Scientist: The target is mitochondrial protein preY, with the sequence MVKGGGLMKQVVFNKSLLQYLACPLSKEPLRYCEKSQELVSDAIGVAYPIIDGIPCLKPMRGRIIDSSKAEPSSAK
The starting minibinder is SNSSGVSKKMLFLVILSNIEGVAEVEPETKEVRKAKKKVKSLMKIIKGKKDKELTKDIANQILKLVEKYFPNDKVKKKDILVLINS

Computed backbone of the complex, before any changes:
């Protein structure tokens, strides 16, 4: 496996690590969204970024999820 | 089934990130500031190490932080304790 410098990062978040994580605000479990590469707190509608396979769970880094789409996204 | 994707390094880093997030929502005291600095220091040290280089001392420091910020979270402690006792 060749690791190049520059623009590409290939570190993928390991879903089995979810069991060790909780939302820092709600203390409820987080959901992994592979499409957006984020951890989602459905309890408060916040998505946290994942950087180099490590979640950034600081509240200031949380993206507020558009509430108009909140209910039907459990499958995605 | 197999947990082949769970490395000691990644386990420690994700738990530390969770602690950092909780510490950010706590009122800013001297103790919270020290904890945030400790978490950042540990994450930096761990990122520079291989799994076999992660010591029981590092694991104990993470366990103390888990006990402070997630006192009732047995899931976080379980695999740290396994690593300390191995």
């Amino acid at each position: 496996m060749v690791k190049g410098g520059g623009l590409m990062k290939q570190v993928v978040f390991n879903k089995s690590l979810l069991q060790y994580l909780a939302c820092p605000l709600s203390k409820e479990p987080l959901r992994y969204c592979e499409k957006s590469q984020e951890l989602v707190s459905d309890a408060i509608g916040v998505a946290y970024p994942i950087i180099d396979g490590i979640p950034c769970l600081k509240p200031m880094r949380g993206r507020i999820i558009d509430s108009s789409k909140a209910e039907p996204s459990s499958a995605k | 089934s197999n947990s082949s994707g769970v490395s000691k390094k990644m386990l420690f880093l994700v738990i530390l990130s969770n602690i950092e997030g909780v510490a950010e929502v706590e009122p800013e005291t001297k103790e919270v500031r020290k904890a945030k600095k400790k978490v950042k220091s540990l994450m930096k040290i761990i990122k520079g190490k291989k799994d076999k280089e992660l010591t029981k001392d590092i694991a104990n420091q993470i366990l103390k932080l888990v006990e402070k910020y997630f006192p009732n979270d047995k899931v976080k402690k379980k695999d740290i304790l396994v690593l300390i006792n191995s």

Colleague: All structures and outcomes here are computed predictions, not measurements.

Scientist: What does the binder edit L11I do?

Colleague: It is strongly disfavored by the calculation. Binder L11, in helix 1, rests against target Y20, and with isoleucine the complex has no reliable placement. Branching next to the backbone may suit this spot poorly. The starting design remains the parent sequence.

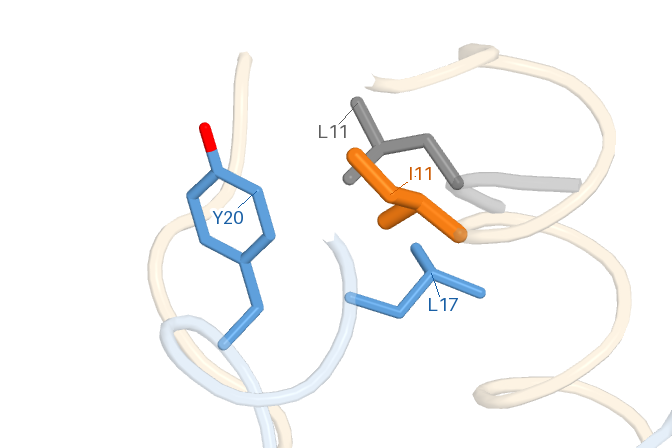
Binder edit L11I beside target L17 and Y20, with the old side chain gray, the new one orange and target residues blue. Throughout, dashed lines are the polar contacts of just the one model drawn; the description keeps to bonds found in a majority of the models.

Scientist: What about V6I+S17A+V25T?

Colleague: Predicted affinity increases, and this becomes the parent sequence. In the binder's opening loop, I6 adds target S16 to the existing contact with L17. In helix 1, A17 gives up serine's hydrogen bond to the target P55 backbone, while T25 keeps target L25 and P59 and adds P24. Broader packing may outweigh the lost bond, but no single edit can be credited.

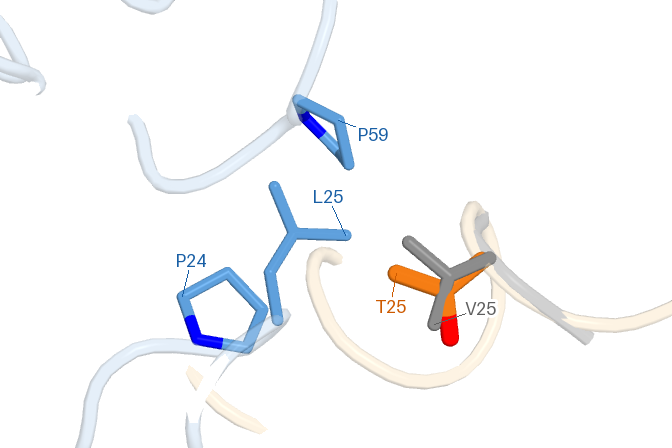
Binder edit V25T with target P24, L25 and P59.

Scientist: And V14A+K76R+D79T+V82I on top of that?

Colleague: The modelled interaction gets stronger, so all four edits enter the parent sequence. Binder A14 still meets target L17 and P55 but loses L21. In helix 4, R76 and T79 preserve their predecessors' packing and hydrogen bonds with target Y20, and position 82 has no steady contact either way. The contacts don't explain the gain.

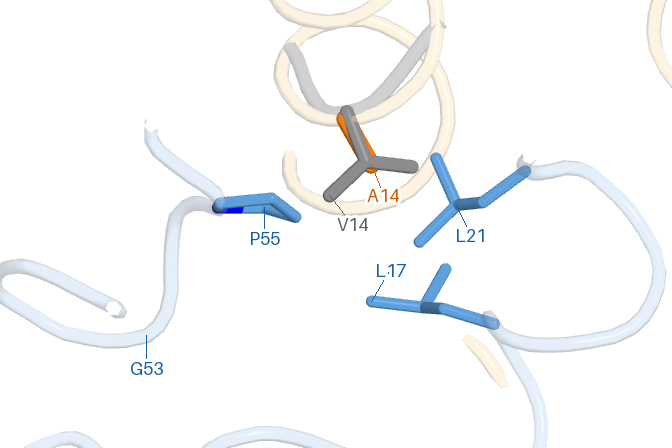
Binder edit V14A with target L17, L21, G53 and P55.

Scientist: How does G5T+M10E+G21L+R76A fare?

Colleague: It ranks far worse, with no dependable binding arrangement. In the parent sequence, the G5 backbone bonds to target N14, M10 lies on target G53 and I54, G21 skims the surface near target P24, and R76 holds target Y20. A charge on a nonpolar patch, bulk replacing glycine or the shortened arginine could each be responsible.

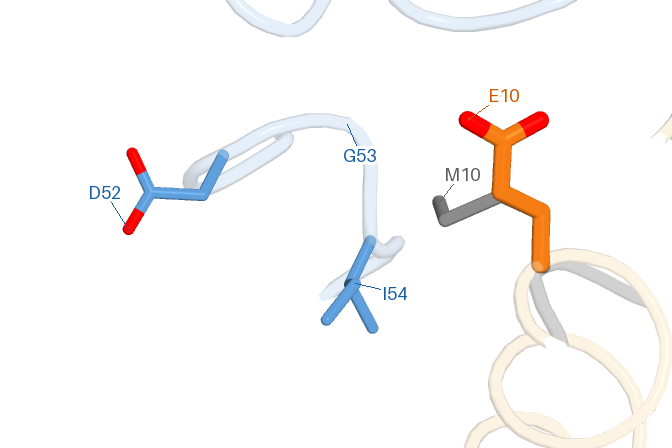
Binder edit M10E, laid onto the earlier design's pose, with target D52, G53 and I54.

Scientist: What happens with L13V+N18M+V22W?

Colleague: Predicted affinity decreases sharply. Binder V13 still touches target I54. M18 keeps the packing on target L21 and L57 but cannot make asparagine's hydrogen bond to the A22 backbone. W22 only brushes target P24, where valine sat closely, and binder R76 and T79 lose their bonds to target Y20. Fewer polar anchors may be the cost.

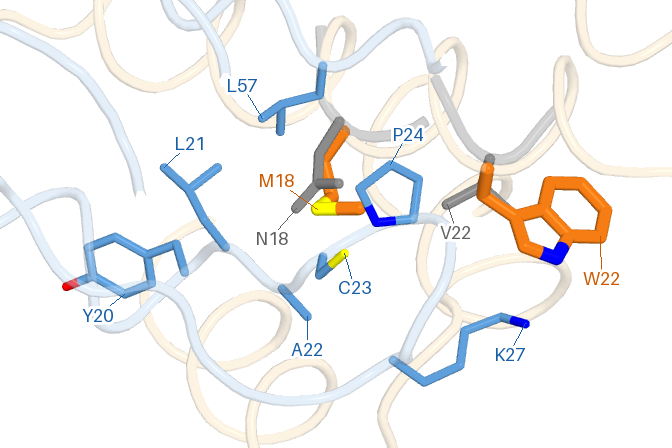
Binder edits N18M and V22W with target Y20, L21, A22, C23, P24, K27 and L57.

Scientist: What comes of L13F+I15L+A17L+V75I?

Colleague: That set is predicted to be highly deleterious. Binder F13 loses target I54 and I75 loses target Y20, although L15 now reaches that tyrosine. L17 makes no more contact than alanine did. Binder M10 and A14 also slip off target G53 and P55, which suggests that the reshaped nonpolar face sits less snugly.

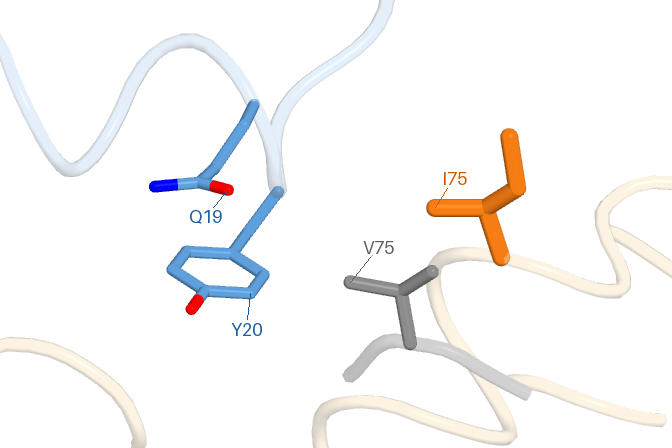
Binder edit V75I with target Q19 and Y20.

Scientist: How about G5Y+G21A+E24Q+K47M?

Colleague: The modelled interaction gets much weaker. Binder Y5 retains the backbone bond to target N14, A21 gains packing on target P24 and L57, and Q24 shifts from target P59 to K58. In helix 2, M47 loses lysine's faint contact with target I54, and elsewhere binder T79 stops bonding to target Y20. This mix of gains and losses points to no clear cause.

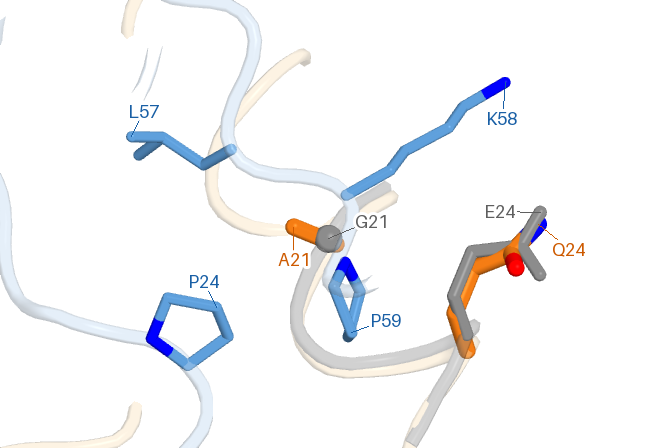
Binder edits G21A and E24Q with target P24, L57, K58 and P59.

Scientist: What is the result for M10N+L13W+N18W?

Colleague: The calculation strongly disfavors it and finds no convincing pose. Binder M10 and L13 cover the target's G53 and I54 patch, while N18 fits against target L21 and L57 and bonds to the A22 backbone. A short polar group at 10 and two bulky rings may disrupt that fit, though their effects can't be separated.

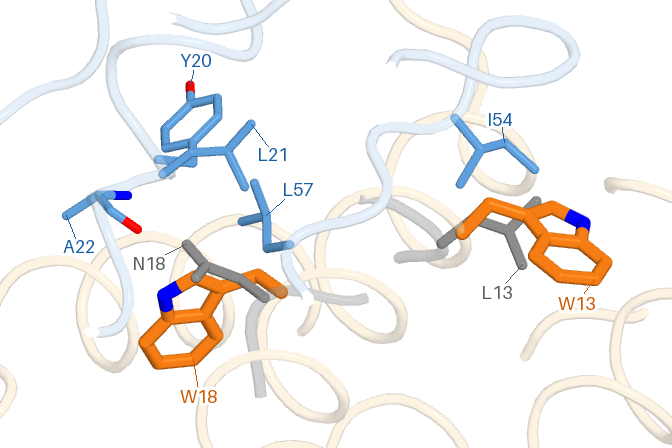
Binder edits N18W and L13W with target Y20, L21, A22, I54 and L57.

Scientist: And E20D alone?

Colleague: It ranks far worse. Binder E20, in helix 1, both packs against target K58 and forms a salt bridge with it. Aspartate keeps the bridge but loses the packing, even as binder E24 picks up contact with K58. Charge alone seems insufficient, and glutamate's extra carbon probably lets it lie along the lysine.

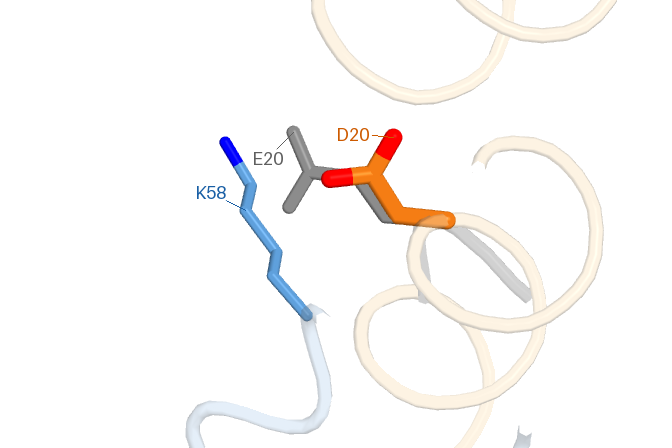
Binder edit E20D with target K58.

Scientist: Where does I6V+R76K+T79W land?

Colleague: Predicted affinity decreases. Binder V6 keeps target S16 and L17 but trades Y20 for N14. K76 has none of arginine's steady contact with target Y20, while W79 packs on that tyrosine and bonds to its backbone. Binder A14 also leaves target P55. A looser hold around the tyrosine is one possible reason.

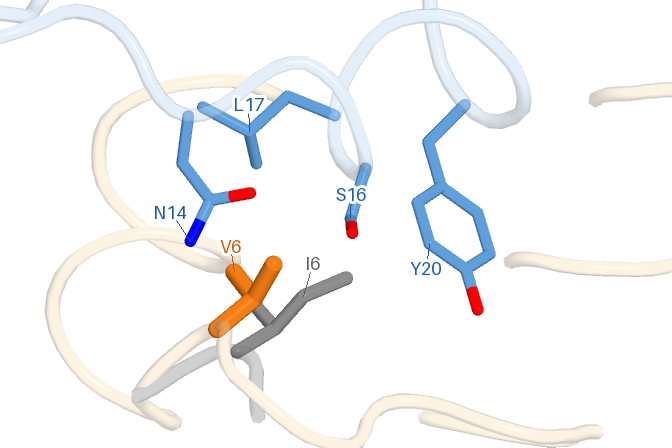
Binder edit I6V with target N14, S16, L17 and Y20.

Scientist: What does M10W+R76Y+T79S give?

Colleague: It is predicted to be very deleterious. Binder W10 adds target V11 to G53 and I54, and Y76 keeps arginine's interactions with target Y20. S79, lacking threonine's methyl, loses the hydrogen bond and hardly reaches Y20. That loss may matter, and the added contacts, including several elsewhere, don't rescue the design.

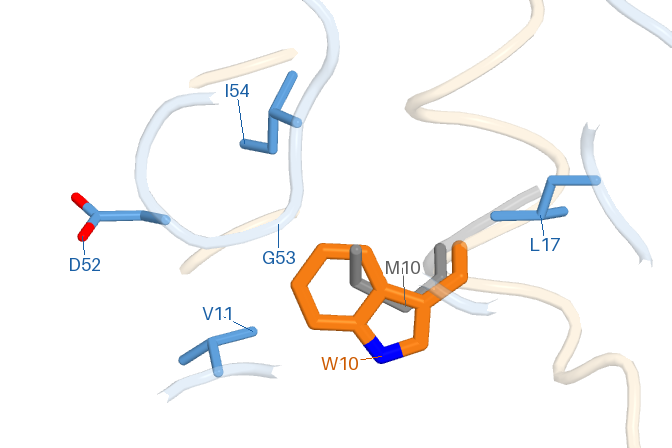
Binder edit M10W with target V11, L17, D52, G53 and I54.

Scientist: What about N18V by itself?

Colleague: The modelled interaction weakens greatly. Valine still packs on target L21 and L57 but has no side-chain group to bond with the A22 backbone. Binder L11 and A14 also lose target L17 and P55, respectively. Methionine lost the same bond earlier, so asparagine's amide probably helps seat helix 1.

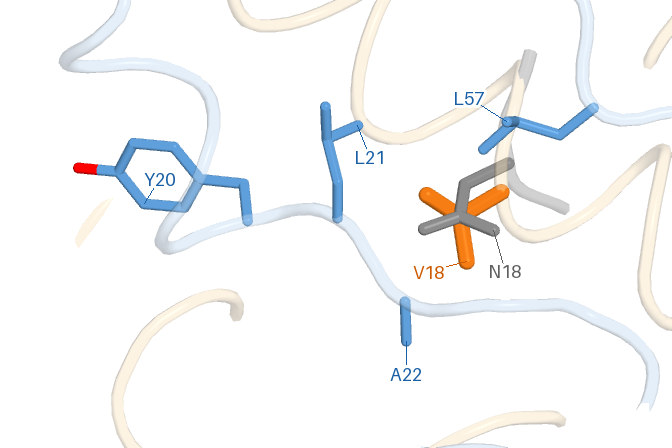
Binder edit N18V with target Y20, L21, A22 and L57.

Scientist: How does L11V compare with the parent sequence?

Colleague: It ranks worse. Valine touches target L17 and Y20, as leucine does, but binder T79 loses its hydrogen bond to Y20. Valine and isoleucine both branch beside the backbone and both fall short, suggesting that leucine's shape matters beyond its being nonpolar.

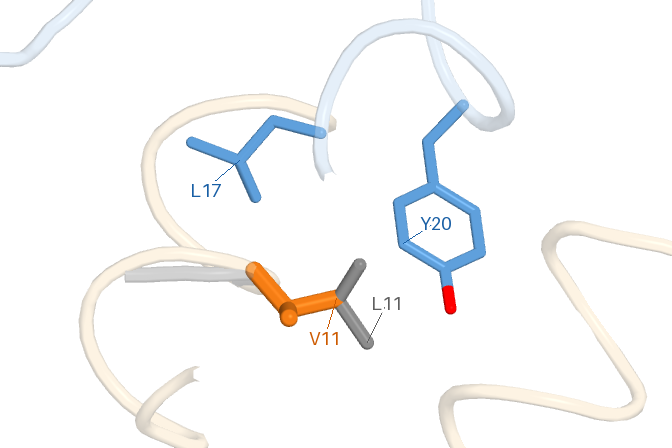
Binder edit L11V with target L17 and Y20.

Scientist: What does F70L do?

Colleague: It is favored by the calculation and joins the parent sequence. Binder F70, in the loop before helix 4, has no steady target contact, and leucine only grazes target Y20. However, binder P71 now packs on target A22 and K27, and N72 bonds to the K27 backbone. Binder R76 lets go of target Y20, and T25 of target L25. The benefit looks indirect, perhaps because the smaller side chain lets the loop settle against the target.

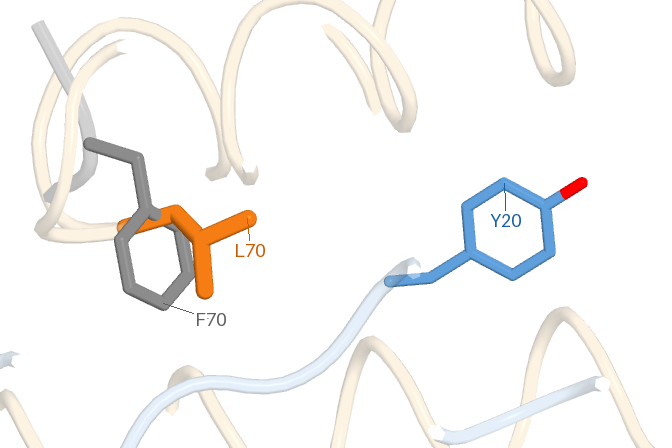
Binder edit F70L with target Y20.

Scientist: And S4T+A14K+M43I+K47R?

Colleague: Predicted affinity drops steeply, and no trustworthy pose emerges. In the parent sequence, S4 has no steady contact, and M43 and K47 in helix 2 only skirt target I54. Binder A14 sits against target L17 and P55, so a long, charged lysine in that nonpolar spot is the likeliest suspect, though it isn't tested alone.

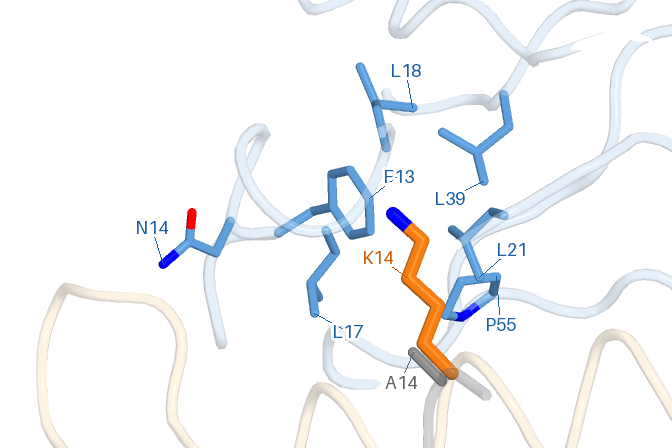
Binder edit A14K, laid onto the earlier design's pose, with target F13, N14, L17, L18, L21, L39 and P55.

Scientist: How does F12Y+A17S+T79N+I82V turn out?

Colleague: It ranks much worse. Binder position 12 stays off the interface, and S17 gains hydrogen bonds to the backbone of target P55 and L57. N79 still packs on target Y20 but bonds to Q19 instead, while V82 and V75 lose Y20, and binder N72 loses its bond to target K27. The new bonds apparently don't make up for unsettling helix 4 and its loop.

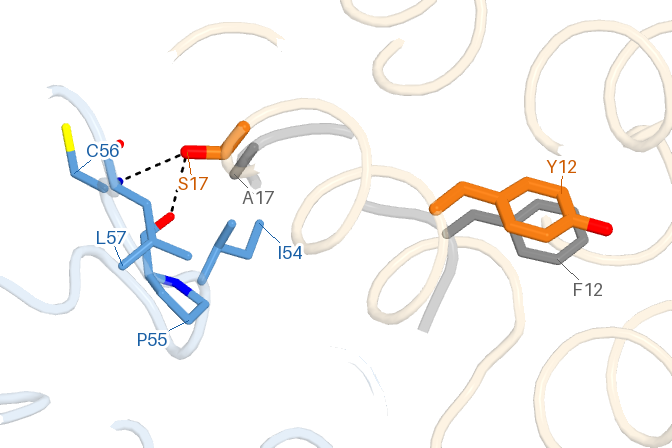
Binder edits A17S and F12Y with target I54, P55, C56 and L57.

Scientist: What about G5S+K8L+T79W?

Colleague: The calculation disfavors it heavily. Binder S5 loses the backbone bond to target N14, and position 8 stays clear of the target. W79 gives up threonine's packing and bond with target Y20, and binder P71 and N72 lose their holds on target A22 and K27, respectively. Tryptophan did reach Y20 in an earlier trial, so its fit seems to depend on its surroundings.

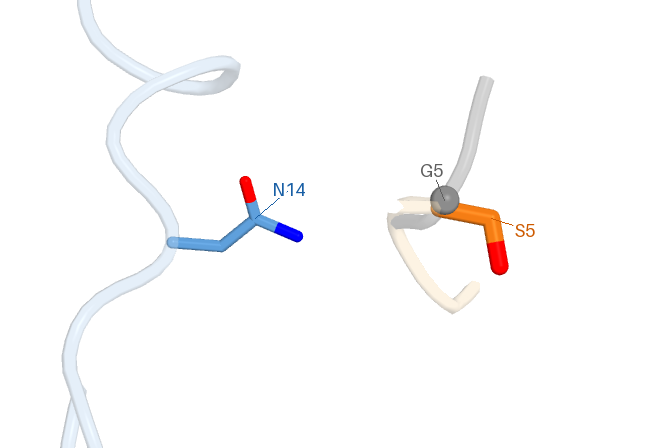
Binder edit G5S with target N14.

Scientist: What is the effect of A14M+N18A+P71W?

Colleague: The modelled interaction gets far weaker, with no reliable placement. Methionine adds bulk where binder A14 meets target L17 and P55, alanine removes the amide that bonds N18 to target A22, and tryptophan replaces the proline resting on target A22 and K27. Any of these could contribute.

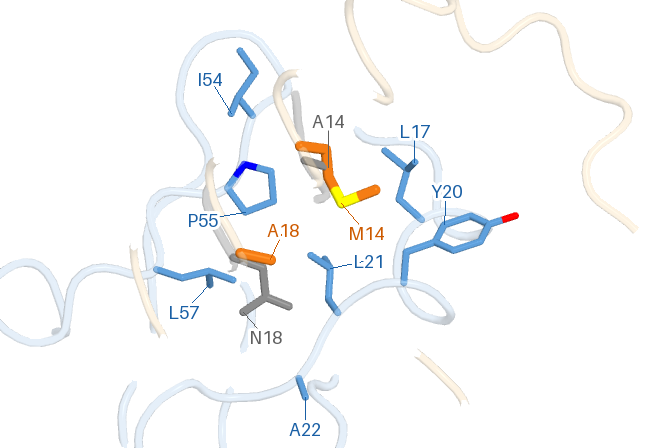
Binder edits A14M and N18A with target L17, Y20, L21, A22, I54, P55 and L57.

Scientist: Which design is best overall?

Colleague: The one carrying V6I+V14A+S17A+V25T+F70L+K76R+D79T+V82I. It ranks far better than the start, and its interface is confidently predicted. Its sequence is SNSSGISKKMLFLAILANIEGVAETEPETKEVRKAKKKVKSLMKIIKGKKDKELTKDIANQILKLVEKYLPNDKVRKKTILILINS

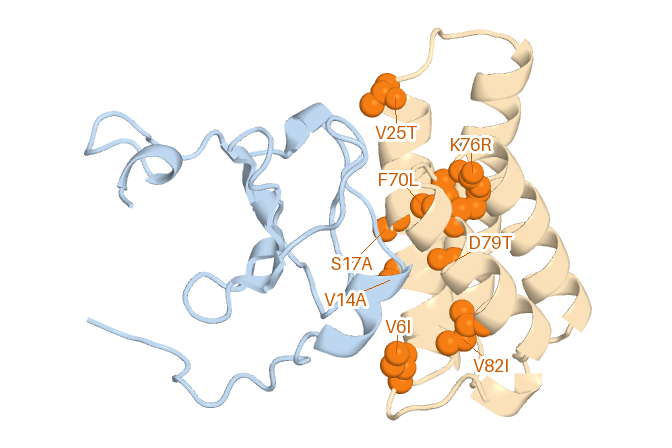
The whole final complex, with the target pale blue, the binder pale orange and side chains that differ from the start as orange spheres.

Scientist: So what does this target want from a binder?

Colleague: The predictions favor a close-fitting, largely nonpolar face with a few precise polar anchors. Target Y20 is a hub, surrounded by binder L11, V75, K78, T79 and I82, with T79 also bonding to its backbone. Binder I6, L11 and a small A14 cover target L17, M10 and L13 cover target G53 and I54, and V22 and T25 meet target P24.

Single edits give the firmest guidance. They favor leucine at binder 11, asparagine at 18 to bond with the target A22 backbone, and glutamate at 20 to both pack and pair with target K58. They also favor leucine over phenylalanine at 70, which comes with binder P71 and N72 engaging target K27.

The predictions argue against branching beside the backbone at binder 11, losing the amide at 18 and shortening the acid at 20. More tentatively, since these edits come in groups, they discourage charge or extra bulk at 10 and 14, aromatic rings at 13 and 22, and replacing G5 or T79.